The target is the protein component of ribonuclease P from Gammaproteobacteria, part of the enzyme that trims the 5′ leader from precursor tRNA. The site is a largely hydrophobic patch on its strands, bordered by helices and loops rich in lysine and arginine.

Target sequence: MSAQTYGKTLRLLSPGDFKQVFDKATFRAPHQHFMLLACSNGLEHPRLGLVISKKNVRHAVNRNRIKRQVREYFRLHQQELPAIDCIFLARRGLDQVDSPTLVKQLQAQFKRLSKKALRDNP

Starting minibinder, 94 residues: DEEEEEEREELISYLIILIHFIEKYMSDKLQKLVDKINKKLFKMNKKEIVKAFLEIFKQLKKEGNKKGIKIFKKYLKKHKNDQKDLKKIYKAIQ

Computed backbone of the complex, before any changes:
């Protein structure tokens, strides 16, 4: 019915899913304001999990705005990614980054992540 | 060279992940130390990043932060063979 319903197939669903990505972290793309972690999955599409703590992004309105921006970016660019489980890990200062800048940073870092994943599993 | 820069980025990534795992056990003093490191992290060379790991561990020890120490040691033990500098850090923290 809505884009959010379709988005559930693109999400890490369990604590175990998050743990596996953190444990393997085969592909990493660090950045000043966030980090991408990923590992190969056995699916036909990528998935995304978000780790945005109150300690790193204090106010809920900003956490929710960032979640929406990252999910939207991921949904729109999923075809450019191999079959990886990916975590977006927020770092301190992320809430001070304006929306156009964050989009550019996401593009750059997801491209770096994809390049690393394709190099190891072309 | 390209290999050296890749190793540096790996160290940065390992430090970021480690900070994430100890985050909820950090004192305000340790948080201030981590904030200083984060401000300069992407300009640090490998030796400075190794020093950053050790400064965090030293602060955890100084504060008697048993949970943070345990997490730090377990993480380094798990990854010590992934990269030469991590093995060096692991040996230094016993």
């Amino acid at each position: 019915m809505s884009a959010q319903t379709y988005g559930k197939t693109l999400r890490l669903l369990s604590p175990g899913d998050f743990k596996q990505v953190f444990d393997k972290a085969t592909f990493r793309a660090p950045h000043q304001h966030f980090m991408l972690l990923a590992c190969s999955n056995g699916l036909e599409h990528p998935r995304l999990g978000l780790v945005i703590s109150k300690k790193n992004v204090r106010h809920a309105v900003n956490r929710n705005r960032i979640k929406r921006q990252v999910r939207e970016y991921f949904r729109l660019h999923q075809q450019e990614l191999p079959a990886i489980d990916c975590i977006f890990l927020a770092r301190r200062g992320l809430d001070q980054v304006d929306s156009p800048t964050l989009v550019k940073q996401l593009q750059a870092q997801f491209k770096r992540l994809s390049k690393k994943a394709l190099r190891d599993n072309p | 060279d390209e290999e050296e820069e890749e190793e540096r980025e790996e160290l940065i990534s390992y430090l970021i992940i480690l900070i994430h795992f100890i985050e909820k056990y950090m004192s305000d003093k340790l948080q201030k130390l981590v904030d200083k490191i984060n401000k300069k992290l992407f300009k640090m060379n490998k030796k400075e990043i190794v020093k950053a790991f050790l400064e965090i561990f030293k602060q955890l020890k100084k504060e008697g932060n048993k949970k943070g120490i345990k997490i730090f040691k377990k993480y380094l033990k798990k990854h010590k063979n992934d990269q030469k500098d991590l093995k060096k850090i692991y040996k230094a923290i016993q």

All structures and changes in binding here come from computation, with nothing measured at the bench. Each design is made from the best one so far, the template, and compared with it. Mutations are always in the binder.

The first design, p.Asn38Lys in helix 2, ranks lower than the start. Asn38 hydrogen-bonds to target Arg91 and has a backbone hydrogen bond with target Gln32. Lysine loses both and only grazes target Asn56 and Arg91, probably because a positive side chain is unwelcome beside arginine. Asn38 stays.

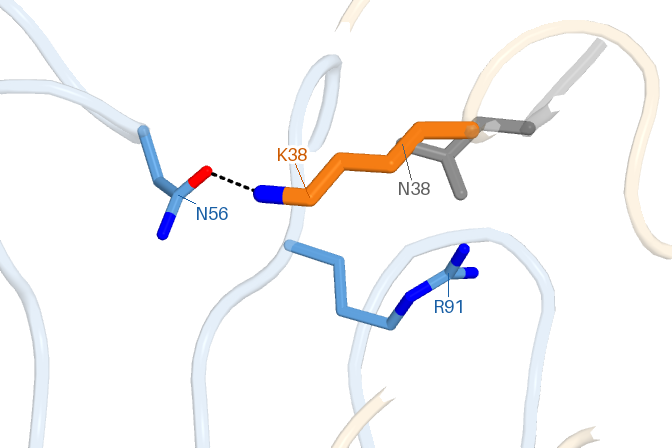
The p.Asn38Lys mutation near target Asn56 and Arg91, with the old side chain gray, the new one orange and target residues blue. Dashes in these pictures mark polar contacts in a single prediction; a bond that most other predictions lack is treated as absent in the text.

In helix 1, p.Ile16Leu is predicted to destabilize the complex. Either side chain rests against target Met35 and Arg91. Elsewhere, binder Ser13 loses contact with Met35, while binder Glu9 gains a salt bridge to target Lys116. Moving the side chain's branch may disturb the local fit, though the contacts don't settle it. The template keeps isoleucine.

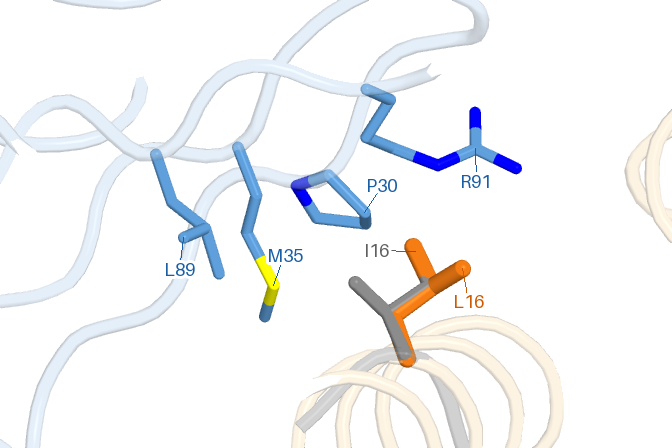
The p.Ile16Leu mutation with target Pro30, Met35, Leu89 and Arg91.

Next door, p.Ile17Val ranks about level with the template. Isoleucine lies against target Met35 and Leu37, and the shorter valine keeps Leu37 while trading Met35 for target Phe22. That looks like an even exchange of hydrophobic contacts, and it isn't carried forward.

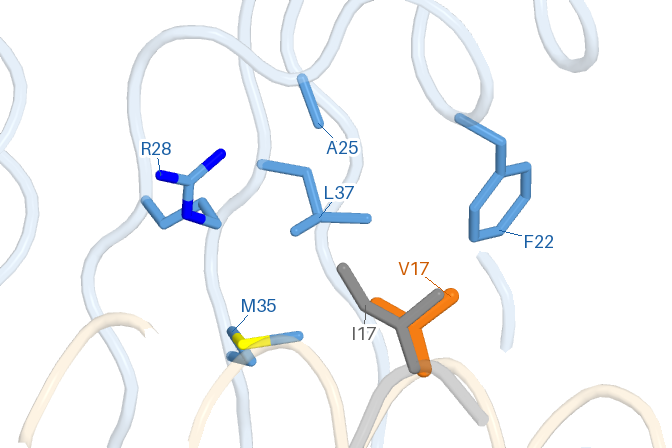
The p.Ile17Val mutation among target Phe22, Ala25, Arg28, Met35 and Leu37.

With p.Glu10Asp in helix 1, the design ranks higher and becomes the template. Both acids form a salt bridge with target Arg28, so the contacts alone don't explain the gain. Aspartate is one methylene shorter and may give up less flexibility to make the same pair.

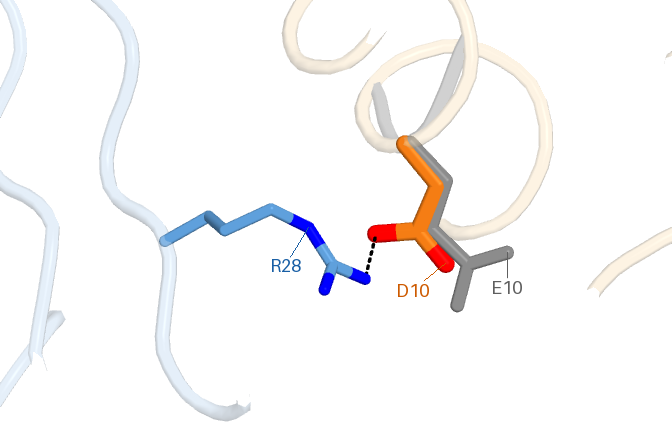
The p.Glu10Asp mutation beside target Arg28.

Combining p.Glu9Gln, p.Ser13Ala and p.Glu23Arg, all in helix 1, is predicted to destabilize the complex greatly. At position 9, a salt bridge to target Arg112 becomes a hydrogen bond. Ala13 keeps serine's contact with target Arg28 and adds target Pro30. Glu23 lies against target Lys55, with a backbone hydrogen bond to it and a hydrogen bond to target Asn56, whereas Arg23 finds no lasting partner here. Binder Asn38 also loses its bond to target Gln32. Removing acids opposite a basic surface is a plausible cause, but no single mutation can be blamed, and none is kept.

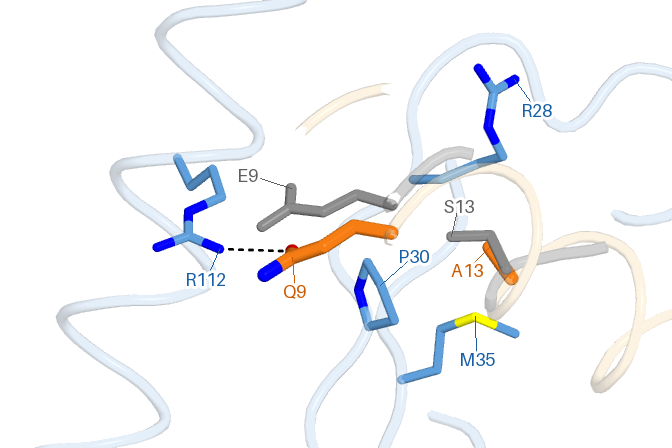
The p.Ser13Ala and p.Glu9Gln mutations with target Arg28, Pro30, Met35 and Arg112.

The p.Glu23Ser mutation leaves the ranking essentially unchanged. Serine retains the backbone hydrogen bond with target Lys55 but gives up the packing against it and the bond to target Asn56. This suggests that those extra glutamate contacts add little on balance. The template stays as it is.

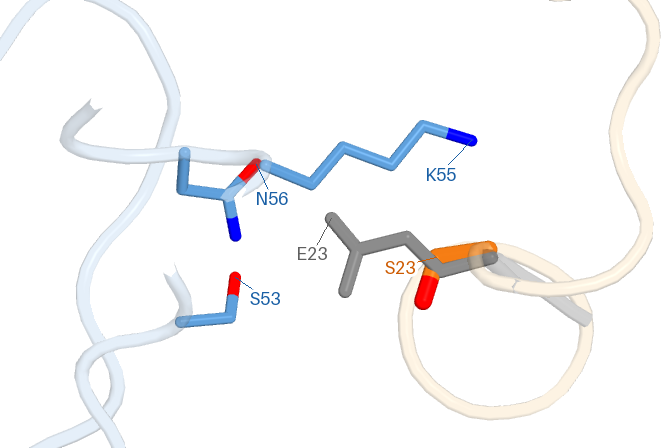
The p.Glu23Ser mutation beside target Ser53, Lys55 and Asn56.

A design carrying p.Glu6Asp, p.Gln31Leu and p.Lys78Ala ranks far lower. These sit in helices 1, 2 and 4, respectively. In the template, Glu6 forms a salt bridge with target Arg119, Gln31 hydrogen-bonds to target Lys55 and leans on it and on target Arg92, and Lys78 pairs with target Asp23. None of the replacements holds a contact with the target. These polar links probably matter collectively, though their shares can't be separated, and the original residues remain.

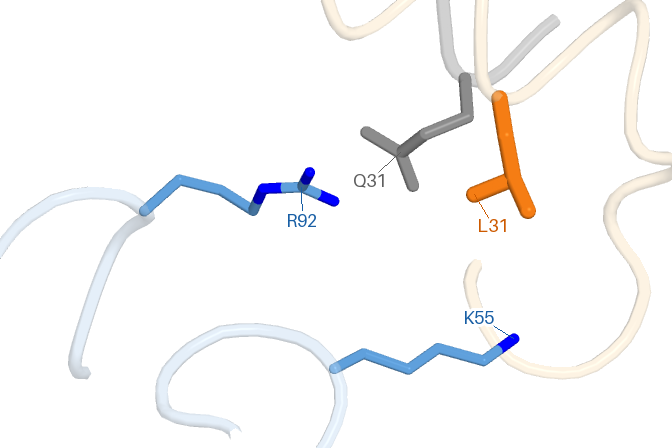
The p.Gln31Leu mutation with target Lys55 and Arg92.

Back in helix 1, p.Glu23Tyr ranks lower than the template. Tyrosine keeps the backbone bond with target Lys55 and lies against it and target Ser53, but loses the hydrogen bond to target Asn56. Serine loses that bond without penalty, so the likelier trouble is a bulky ring against this polar loop. Glu23 stays.

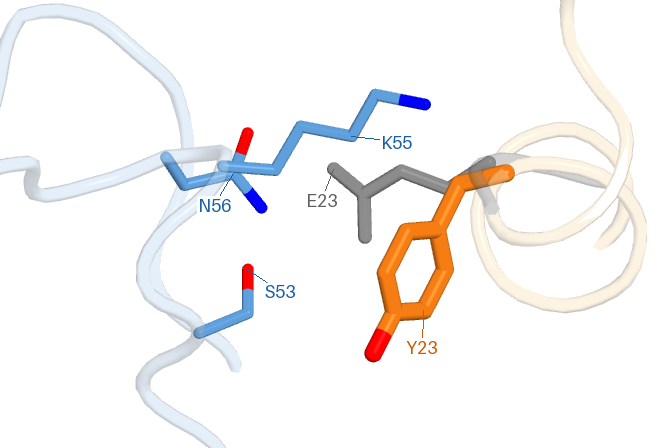
The p.Glu23Tyr mutation near target Ser53, Lys55 and Asn56.

Together, p.Ile17Met, p.Ile19Val and p.Asn38Asp are predicted to stabilize the complex, and all three enter the template. In helix 1, Met17 keeps the contacts with target Met35 and Leu37 and also reaches target Ala25, while position 19 has no persistent contact before or after. In helix 2, Asp38 keeps the backbone bond with target Gln32 and turns the hydrogen bond to target Arg91 into a salt bridge. A preference for acid would fit the earlier lysine result, and methionine may fill the hydrophobic patch better, but neither effect is isolated.

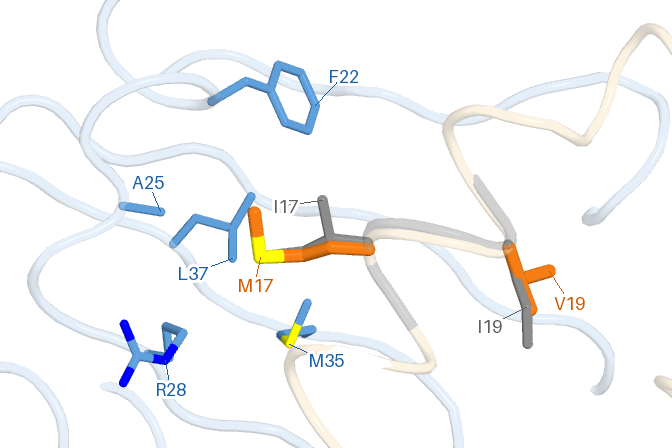
The p.Ile17Met and p.Ile19Val mutations with target Phe22, Ala25, Arg28, Met35 and Leu37.

With p.Phe42Val in helix 2, the design ranks far lower. The phenyl ring spans target Pro30, His31 and Gln32, while valine reaches only Gln32. Other contacts go too: binder Glu23 with target Asn56, the packing of binder Asp35 against target Arg92, and binder Asp38 with Gln32. The large ring seems to help seat the surrounding interface, and it is retained.

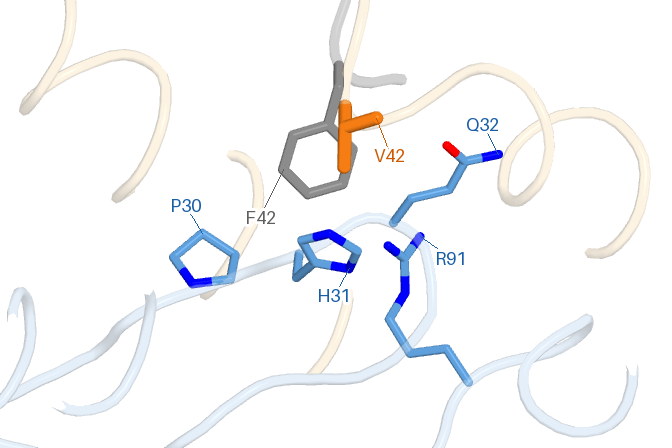
The p.Phe42Val mutation with target Pro30, His31, Gln32 and Arg91.

On its own, p.Glu23Arg is predicted to destabilize the complex. Arginine still touches target Lys55 and hydrogen-bonds to target Asn56, but it loses the backbone bond with Lys55 and brings positive charge close to target Arg92. Repulsion and the lost bond could both contribute. The template is unchanged.

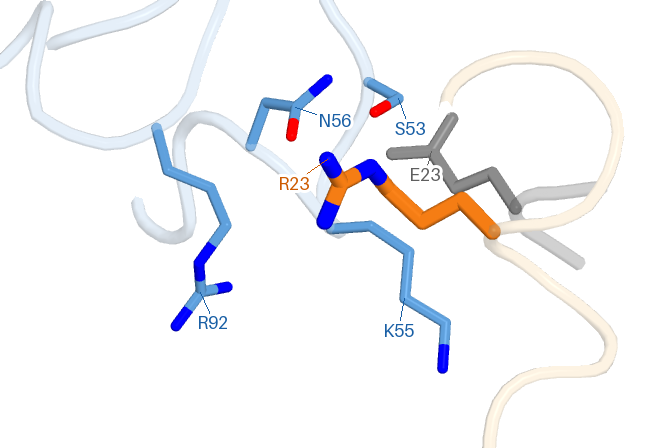
The p.Glu23Arg mutation among target Ser53, Lys55, Asn56 and Arg92.

The set p.Glu23Asp, p.Met26Gly and p.Gln31Tyr ranks lower and is dropped. Asp23 adds a salt bridge to target Lys55 but loses the bond to target Asn56. In a binder loop, Gly26 gives up methionine's faint touch on Lys55, while Tyr31 rests against target Arg92 as glutamine does. Glycine may loosen the loop, but the cause is unresolved. A new salt bridge evidently doesn't guarantee a better design.

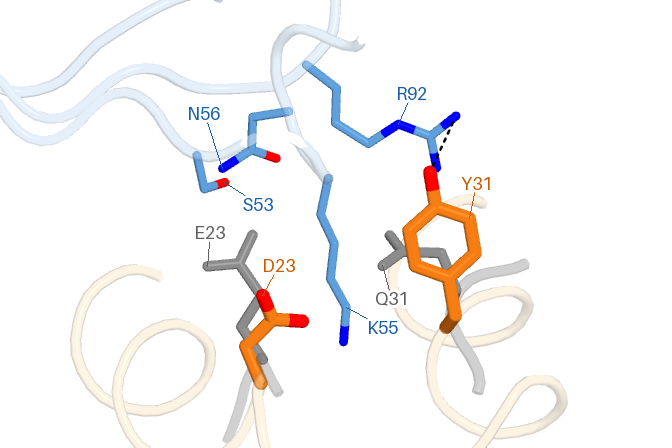
The p.Glu23Asp and p.Gln31Tyr mutations with target Ser53, Lys55, Asn56 and Arg92.

In helix 2, p.Asp35Thr is predicted to make the complex less stable. Aspartate sits against target Arg92 in a salt bridge, whereas threonine offers only a hydrogen bond. Binder Asp38 also loses its backbone bond with target Gln32. The negative charge appears useful here, and Asp35 stays.

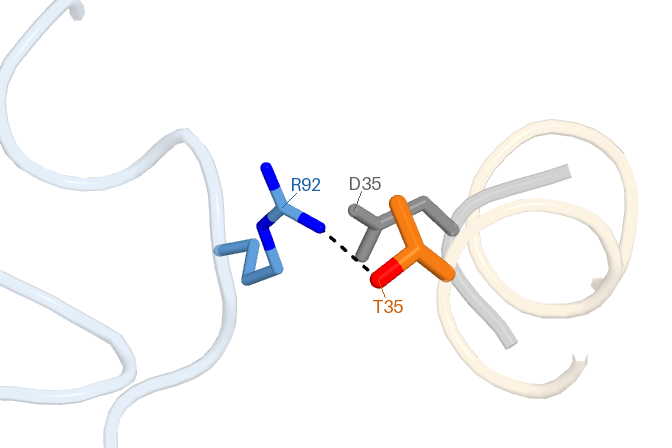
The p.Asp35Thr mutation beside target Arg92.

Over in helix 4, p.His79Arg ranks higher and joins the template. Histidine makes no consistent contact, but arginine hydrogen-bonds to the backbone of target Phe22, Asp23 and Lys24. Its long reach and guanidinium group suit backbone carbonyls, which apparently outweighs having target Arg28 nearby. Binder Glu9 also gains contact with target Pro30 and a salt bridge to target Lys116, and binder Lys78 settles against target Asp23.

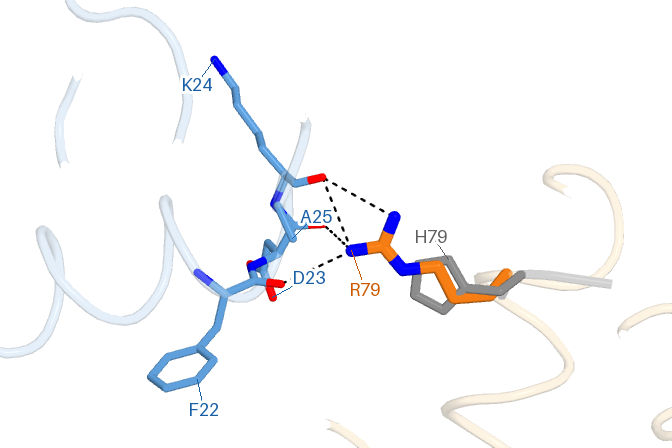
The p.His79Arg mutation with target Phe22, Asp23, Lys24 and Ala25.

The helix 1 mutation p.Ser13Glu is predicted to destabilize the complex strongly. Serine touches only target Arg28. Glutamate adds target Pro30 and Met35 and forms salt bridges with target Arg28 and Lys116. However, binder Glu6 loses target Arg119, and binder Glu9 loses Pro30 and Lys116. The larger side chain seems to win its contacts at its neighbours' expense, and it isn't kept.

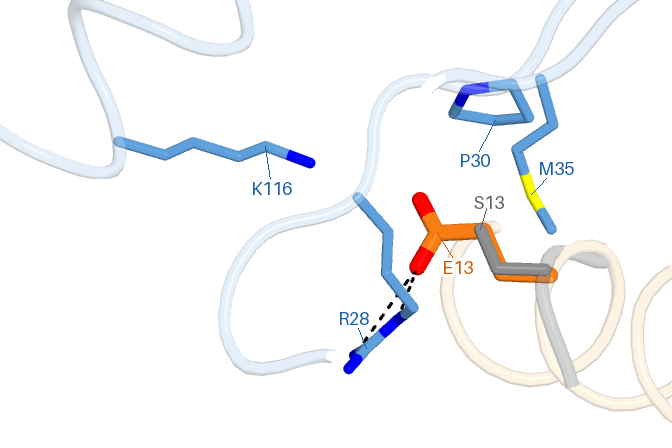
The p.Ser13Glu mutation among target Arg28, Pro30, Met35 and Lys116.

At the same position, p.Ser13Val ranks far below the template. Valine also extends serine's contact with target Arg28 to Pro30 and Met35. Meanwhile, binder Glu9, Ile12 and Met17 lose target Lys116, Pro30 and Met35, respectively. Since a charged and a hydrophobic replacement both fare badly, limited room is the likeliest explanation. Ser13 stays.

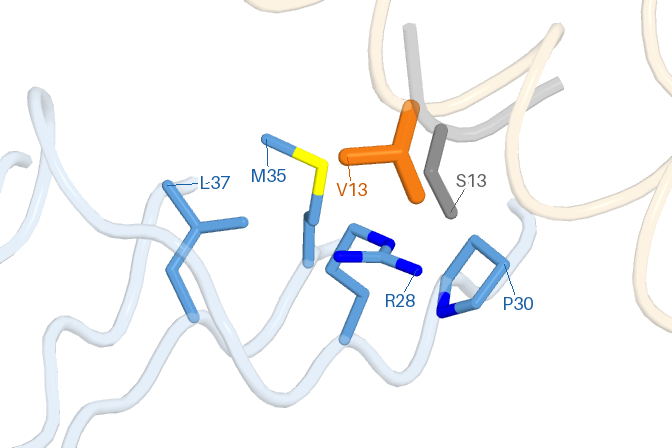
The p.Ser13Val mutation among target Arg28, Pro30, Met35 and Leu37.

The best design overall carries p.Glu10Asp, p.Ile17Met, p.Ile19Val, p.Asn38Asp and p.His79Arg. It ranks far higher than the start, and its interface is predicted with confidence.

Final sequence: DEEEEEEREDLISYLIMLVHFIEKYMSDKLQKLVDKIDKKLFKMNKKEIVKAFLEIFKQLKKEGNKKGIKIFKKYLKKRKNDQKDLKKIYKAIQ

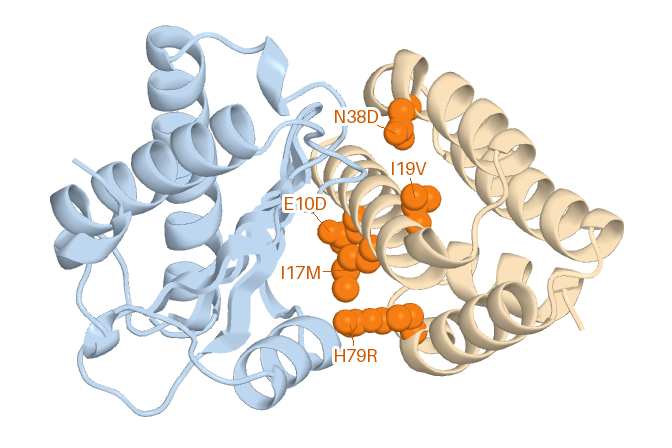
The whole final complex, with the target pale blue, the binder pale orange and side chains that differ from the start as orange spheres.

For this target, the predictions favor a closely fitted hydrophobic centre. Binder Ile12, Ile16, Met17, His20 and Phe21 cover target Phe22, Ala25, Pro30, Met35, Leu37 and Leu89, and a large ring at binder position 42 spans target Pro30 to Gln32. Shape counts here, with isoleucine preferred over leucine at 16 and a small serine at 13.

Around that centre, they favor acids facing the target's basic residues: Glu6 for Arg119, Glu9 for Arg112 and Lys116, Asp10 for Arg28, Asp35 for Arg92, and Asp38 for Arg91. Positive charge has its place in helix 4, where binder Lys78 meets target Asp23 and Arg79 reaches the adjoining backbone. Opposite target Lys55, position 23 accepts glutamate or serine, and Gln31 supplies a polar contact. The predictions argue against bulk at 13, tyrosine or arginine at 23, losing the acid at 35, lysine at 38 and shrinking the side chain at 42.